A tryptophan on a loop of the target, a Pseudomonas protein containing a bacterial toxin 44 domain, sat between the heavy and light chains of the starting antibody Fv. All structures and effects on binding described here were computed, not measured.

Target: MPVPKNPPGVSVESNMREAQSKKNFFSKGGTSFLFSWFYTKVRNRGAWDYKQQGGDYEAFGNLNYGACGTAAGISAEVLLRGAGWAQVRAGTGKPEYGSWWFNAPYGDDPRDQQWIKKGIEYAKFLGY

Starting design: VH: QVQLVQSGAEVKKPGSSVKVSCKASGYTFTSYMIHWVRQAPGQGLEWIGVIDPKNGETAYNQKFKGRATITADKSTSTAYMELSSLRSEDTAVYYCARLSSGPFDFEDLLDVWGQGTLVTVSS VL: QIQLTQSPSSLSASVGDRVTITCSASSSVDFLYWYQQKPGKAPKAWIYKASILASGVPSRFSGSGSGTDYTLTISSLQPEDFATYYCQQLQGGTVTFGGGTKVEIK

Folding the sequences together gives this model.
């Protein structure tokens, strides 16, 4: 499955392996730490917020979020709703996108939701 | 400081309606969703529905769809739950509760509850 | 529509006993929560995200589990622990509570 243009030196496959490693590490100590770690990576200005490296990487950033969340063992529903929650928290939500609790697109940009779904599907295709 | 204060107990006849209020203070009302939960005497907790006060969007437990109406008034920081066509089995304590944050927040969920409003439906 | 089944529905135990309460989900959930409720009072958040104690909850309480199977454990039951405990999930855009487990003194 093709992936969008990635930043130099960055690989969604490498990031997925890191996420799976953290899933395995935290499975003994509690899943709440896994979710906190993941959010630290993907939040605004986190290490996996690739939009900060240029607007051309926004699609890759959304695909990476979906793929790595899946590799971390987070459900598709939580990932899609969480993106909406995070977008409003970052101040980039719009009223027409609704809210994370309700129906798609959960307060997120519908274009971002499409890339997240592709990332989820990609990770599942690879066996995550 | 964060509080949800509910309206007082109500006694209603079958077939009528009740509207319970839930006034929020100590936080930004429109930033947090309000859930409604009831508990019949001696029974467990039952979710009724939720509102986002920012835009008025609601969702309901299918059991109550068509009878429950949840609203919010941003100017008074107050949420409301109205239940129509009351029956004796609707006798319960009705709670409002704030959803603290979203799915990635570390210490979250229905973190602030109102004191409860007893609604008694009797002939 | 995820259903939560708590077991047992009630139990009697002595002060000092180890008590274990289970909550089983009809399908896998990412977030499971526990509430304590005493008679005549609103529920209190007790355990967040399966395993994190809410502020003020004594360290004799613990939670564990993932996927479909979750537990709340009291390592040494105290008189103030007599209450009903509910598990809860909010995944899928709805809220579901377990049926509750009433803990009573023997």
């Amino acid at each position: 499955m093709p992936v969008p243009k990635n930043p130099p030196g960055v690989s969604v496959e490498s990031n997925m392996r890191e996420a799976q490693s953290k899933k395995n590490f935290f499975s003994k100590g509690g899943t709440s730490f896994l979710f906190s770690w993941f959010y630290t990576k993907v939040r605004n200005r986190g290490a996996w917020d690739y939009k900060q490296q240029g607007g051309d990487y926004e699609a890759f950033g959304n695909l990476n979020y979906g793929a790595c969340g899946t590799a971390a063992g987070i459900s598709a529903e939580v990932l899609l709703r969480g993106a909406g929650w995070a977008q409003v928290r970052a101040g980039t939500g719009k009223p027409e996108y609704g809210s994370w609790w309700f129906n798609a697109p959960y307060g997120d940009d519908p274009r971002d939701q499409q890339w997240i779904k592709k990332g989820i599907e990609y990770a599942k295709f690879l066996g995550y | 400081q964060v509080q949800l204060v509910q309206s007082g107990a109500e006694v209603k006849k079958p077939g009528s309606s009740v509207k319970v209020s839930c006034k929020a203070s100590g936080y930004t009302f429109t930033s947090y969703m309000i859930h409604w939960v009831r508990q019949a005497p001696g029974q467990g907790l039952e979710w009724i529905g939720v509102i986002d006060p920012k835009n008025g969007e609601t969702a309901y437990n299918q059991k109550f769809k068509g009878r429950a109406t949840i609203t919010a008034d941003k100017s008074t920081s107050t949420a409301y739950m109205e239940l129509s066509s009351l029956r004796s089995e609707d006798t319960a304590v009705y709670y409002c509760a704030r959803l603290s944050s979203g799915p990635f927040d570390f210490e979250d969920l229905l973190d602030v509850w109102g004191q409860g409003t007893l609604v008694t439906v009797s002939s | 529509q995820i259903q939560l089944t708590q077991s047992p529905s009630s139990l009697s135990a002595s002060v000092g006993d180890r008590v274990t309460i289970t909550c089983s989900a009809s399908s896998s959930v990412d977030f499971l929560y526990w509430y304590q409720q005493k008679p005549g009072k609103a529920p209190k958040a007790w355990i967040y995200k399966a395993s994190i104690l809410a502020s003020g909850v004594p360290s004799r309480f613990s939670g564990s589990g993932s996927g479909t199977d979750y537990t709340l454990t009291i390592s040494s039951l105290q008189p103030e622990d007599f209450a009903t405990y509910y598990c809860q999930q909010l995944q899928g855009g709805t809220v579901t509570f377990g049926g509750g487990t009433k803990v009573e003194i023997k």

That tryptophan, Trp101, formed an aromatic patch with Trp100 and Phe102, while heavy CDR3 lay against neighboring target helices. Antibody residues are marked heavy or light and numbered sequentially along each chain; unmarked residues are the target's. Each variant was built on the incumbent, the best design so far.

## Heavy P103I/F104I/F106P

Heavy P103I/F104I/F106P came out behind the start in the prediction. In CDR3, heavy Pro103 had rested on Trp85 and Trp100, heavy Phe104 among Phe38, Tyr39, Val78, Gly82 and Trp85, and heavy Phe106 against Ser32 and Ser36. Losing the aromatic rings may have cost packing, but the variant could not be placed reliably.

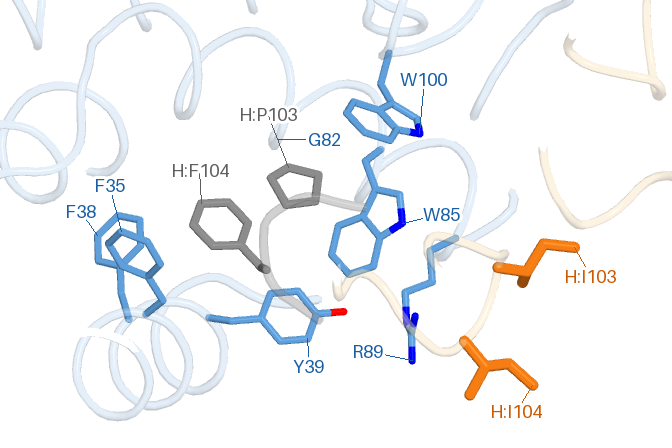
Heavy F104I and P103I overlaid on the earlier pose (old side chains gray, new orange), with target Phe38, Tyr39 and Trp85 in blue. Throughout, dashed lines are the polar contacts of just the one model drawn; a bond that most other predictions lack is treated as absent in the text.

## Heavy M33L

Heavy M33L, in CDR1, was predicted to be neutral and was not kept. Leucine retained methionine's contacts with Trp100 and Trp101 but missed Phe102, suggesting that this last contact was dispensable.

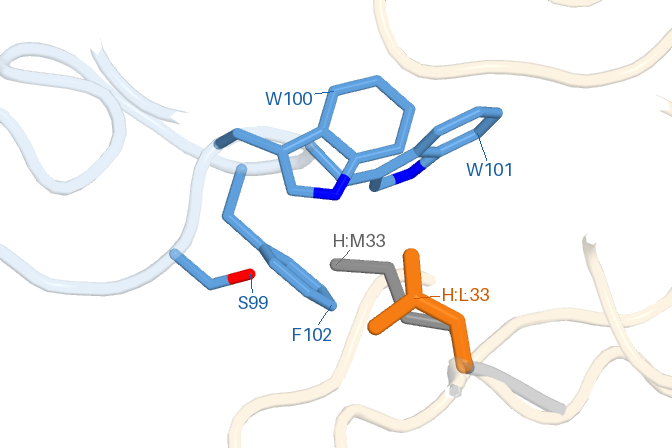
Heavy M33L beside target Trp100, Trp101 and Phe102.

## Light D30F

Light D30F was expected to hurt. The CDR1 aspartate had touched Val78 and hydrogen-bonded to the side chain and backbone of Ser75. The new pose was uncertain, but a phenyl ring cannot supply those bonds.

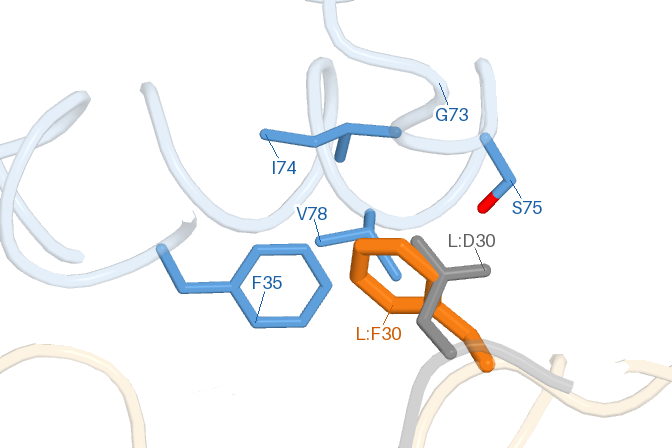
Light D30F overlaid on the earlier pose near target Ser75 and Val78.

## Heavy S101P

Heavy S101P was computed to be unfavorable. The serine had only grazed Trp85, Arg89 and Trp100, so its contacts explained little. Proline may have distorted CDR3, though no dependable pose emerged.

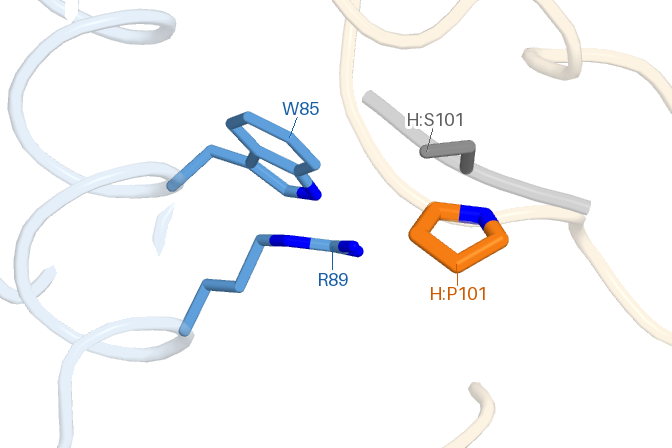
Heavy S101P near target Trp85 and Arg89.

## Heavy E57D

Heavy E57D was predicted to impair binding. The CDR2 glutamate had leaned on Phe102. Aspartate keeps the charge but is shorter, so reach may have mattered; its placement remained unresolved.

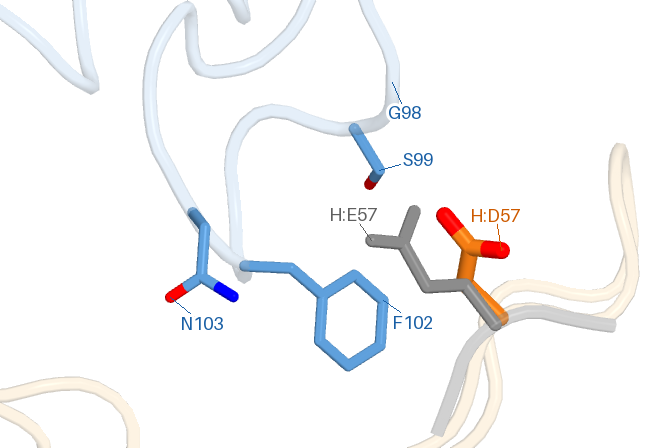
Heavy E57D near target Ser99 and Phe102.

## Heavy M33Q

With heavy M33Q, the design came out behind in the prediction. Its geometry was uncertain, but since leucine had been tolerated, the tryptophan pair probably preferred a nonpolar neighbor here to an amide.

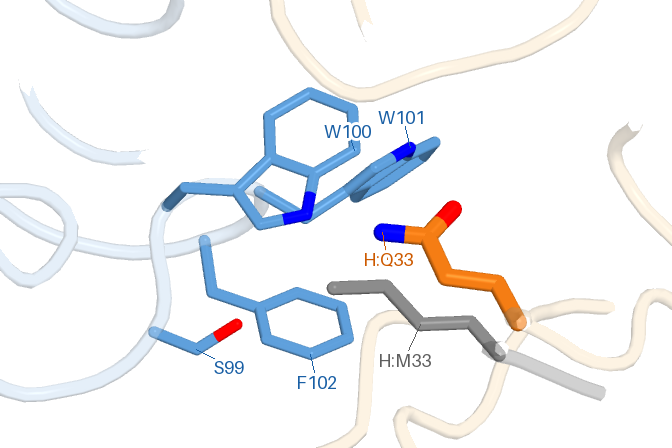
Heavy M33Q beside target Trp100, Trp101 and Phe102.

## Heavy D52T/P103M, light G93E

Combining heavy D52T/P103M with light G93E was predicted to be deleterious. Heavy Asp52 had hydrogen-bonded to Ser99, heavy Pro103 had touched Trp85 and Trp100, and the backbone of light Gly93 had hydrogen-bonded to Trp101. Any of these could have suffered, and no trustworthy pose showed which.

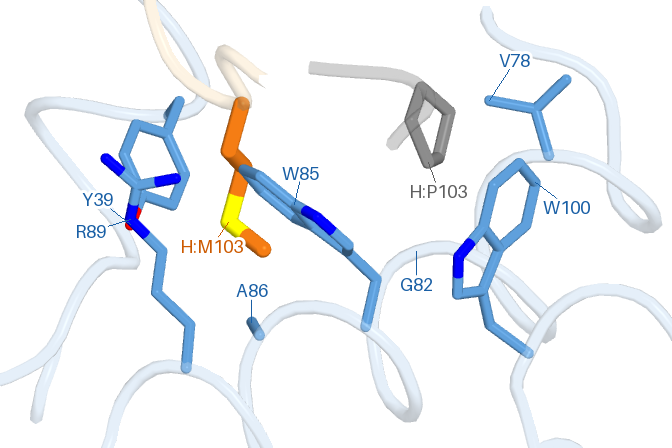
Heavy P103M overlaid on the earlier pose near target Trp85 and Trp100.

## Heavy H35Y/P103F/F106S

Heavy H35Y/P103F/F106S was expected to hurt. It enlarged heavy His35 against Trp101 and heavy Pro103 against Trp85, while removing the ring beside Ser32 and Ser36. Crowding and lost packing were both plausible, but the complex could not be modelled with confidence.

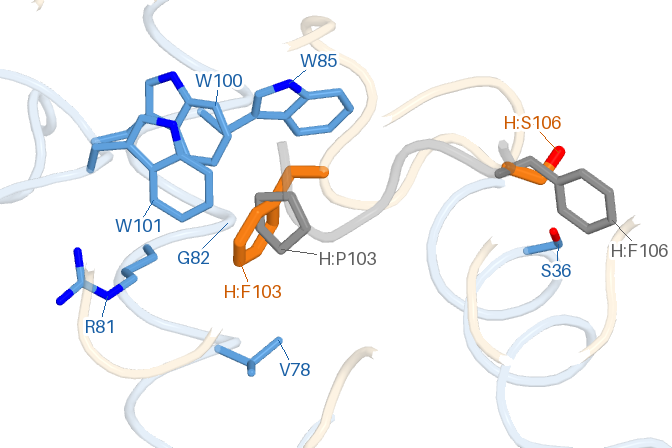
Heavy P103F and F106S with target Ser36, Trp85 and Trp100.

## Heavy P103I

On its own, heavy P103I was computed to be unfavorable. Its contacts were unresolved, but hydrophobicity alone seemed insufficient beside Trp85 and Trp100. Proline may have held CDR3 in shape, consistent with every variant lacking it falling behind.

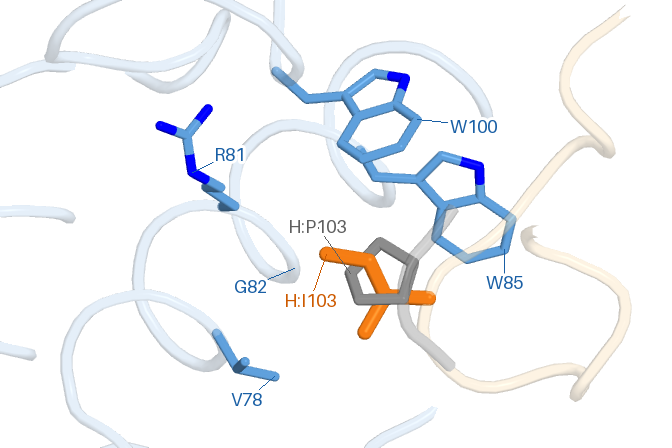
Heavy P103I near target Gly82, Trp85 and Trp100.

## Light L90N

Light L90N, in CDR3, came out far ahead in the prediction and became the incumbent. Asparagine lay against Trp101 as leucine had, so that contact did not explain the gain. Elsewhere, heavy Glu57 gained a hydrogen bond to the Ser99 backbone and light Gln91 met Glu77, although light Asp30 also neared that like-charged residue. The smaller, polar side chain may have let the interface resettle.

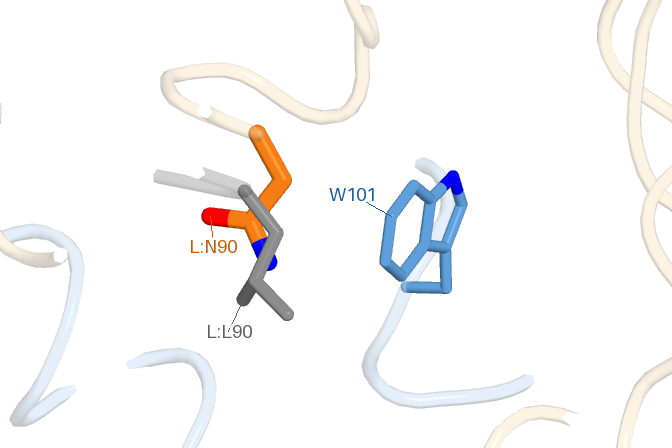
Light L90N beside target Trp101.

## Light N90P

Light N90P was predicted to impair binding severely. Proline scarcely reached Trp101. Although light Asp30 gained a hydrogen bond to the Ser75 backbone, heavy Phe104 lost Tyr65 and Trp85, and heavy Phe106 lost Ser36. Constraining this loop apparently disturbed packing across both chains.

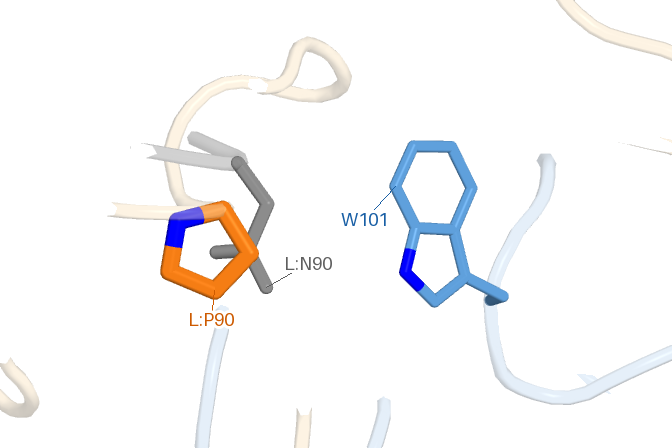
Light N90P beside target Trp101.

## Heavy F104W/E107D, light N90E

Heavy F104W/E107D with light N90E came out level in the prediction, leaving the incumbent in place. Light Glu90 stayed against Trp101 and formed a salt bridge with Arg81, but sat near negatively charged Glu77. Heavy Trp104 kept only Tyr39 from phenylalanine's broad helical contacts, and heavy Asp107 brushed Trp100 where glutamate had lacked a steady partner. Gains and losses may have cancelled.

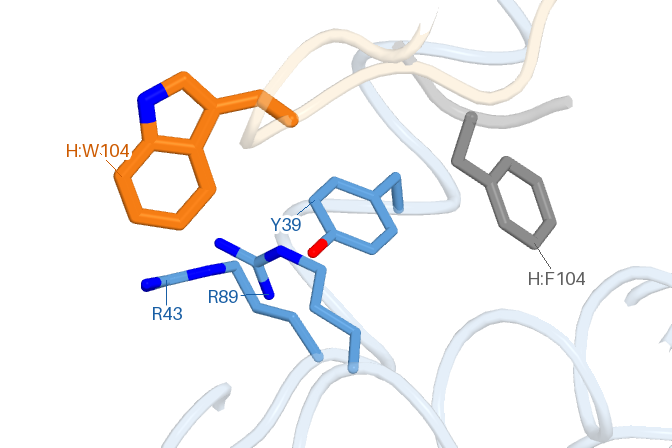
Heavy F104W, with the old binder overlaid on the new pose, near target Tyr39, Arg43 and Arg89.

## Heavy M33L/F104W/L110I

Heavy M33L/F104W/L110I was predicted to improve binding, and all three mutations were carried forward. Heavy Trp104 kept phenylalanine's contacts with Phe35, Phe38, Tyr39, Tyr65, Val78, Gly82 and Trp85, reached Ile74 and hydrogen-bonded to Tyr65. An indole offers both a larger surface and an NH donor, which plausibly suited this pocket.

Heavy Leu33 again gave up Phe102, and heavy position 110 had no stable contact before or after. Heavy Pro103 gained Arg81 and Gly82, and heavy Phe106 gained Phe35, while heavy Leu99 left the tryptophan pair and heavy Asn55 lost its bond to Ser99. Heavy F104W was never tested alone and had sat differently in the preceding variant, so the credit belonged to the combination.

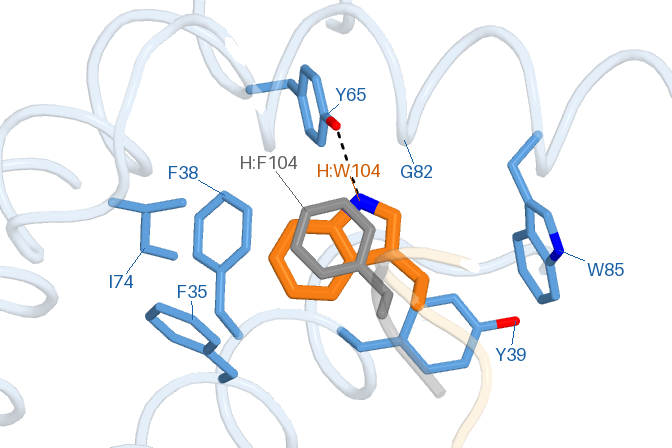
Heavy F104W among target Phe35, Phe38, Tyr39, Tyr65, Ile74 and Trp85.

## Heavy S101T

Heavy S101T was predicted to be neutral and was not adopted. Threonine, like serine, only skimmed Trp100 and Trp101, apparently leaving its extra methyl group little to do.

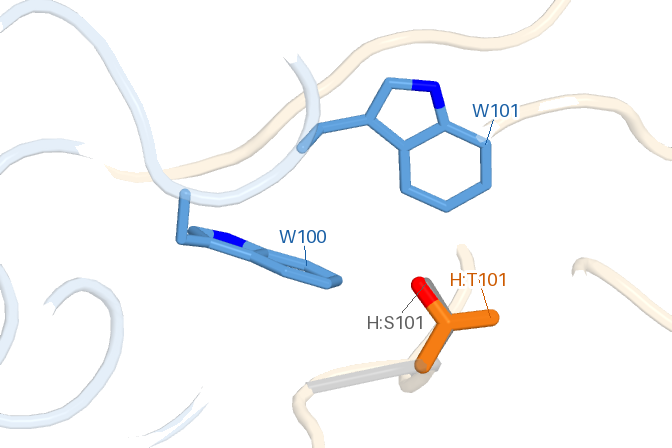
Heavy S101T near target Trp100 and Trp101.

## Heavy L33F/S101N, light Q91G

Heavy L33F/S101N with light Q91G was expected to make little difference, and the incumbent stood. Heavy Phe33 extended beyond the tryptophan pair to Ser99 and Phe102, and heavy Asn101 settled against Trp100. Light Gly91 lacked glutamine's hydrogen bond to Glu77, a loss that perhaps offset the added packing.

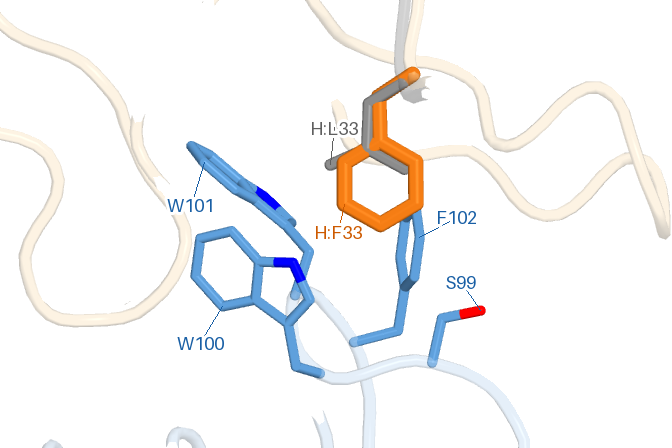
Heavy L33F beside target Ser99, Trp100, Trp101 and Phe102.

## Heavy D52T

Heavy D52T, in CDR2, was computed to be unfavorable. Threonine still touched Ser99 and Phe102 but lacked aspartate's hydrogen bond to Ser99, suggesting that proximity could not replace that bond.

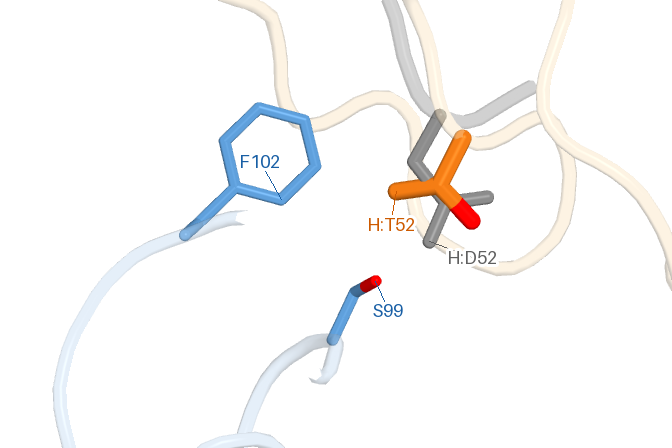
Heavy D52T beside target Ser99 and Phe102.

## The final design

The best design carried light L90N and heavy M33L/F104W/L110I. It came out far ahead of the start in the prediction, with a confidently modelled interface.

Final design: VH: QVQLVQSGAEVKKPGSSVKVSCKASGYTFTSYLIHWVRQAPGQGLEWIGVIDPKNGETAYNQKFKGRATITADKSTSTAYMELSSLRSEDTAVYYCARLSSGPWDFEDLIDVWGQGTLVTVSS VL: QIQLTQSPSSLSASVGDRVTITCSASSSVDFLYWYQQKPGKAPKAWIYKASILASGVPSRFSGSGSGTDYTLTISSLQPEDFATYYCQQNQGGTVTFGGGTKVEIK

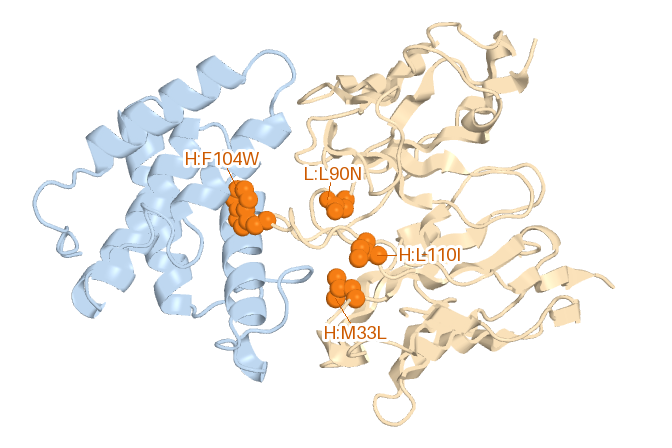
The final complex, with the target pale blue, the binder pale orange and side chains differing from the start as orange spheres.

## What the target wants

At the aromatic loop, the predictions favored a nonpolar residue at heavy 33, with aspartate at heavy 52 bonding to Ser99 and glutamate at heavy 57 reaching Phe102. Asparagine at light 90, against Trp101, gave the clearest single gain. At the helices, they favored proline at heavy 103, a large aromatic at heavy 104 and aspartate at light 30 bonding to Ser75. Tryptophan at heavy 104 and phenylalanine at heavy 106 were supported only by combined mutations.

The predictions argued against introducing proline at heavy 101 or light 90, replacing it at heavy 103, placing glutamine at heavy 33, shortening heavy Glu57, or trading away the aspartates that bonded to Ser75 and Ser99.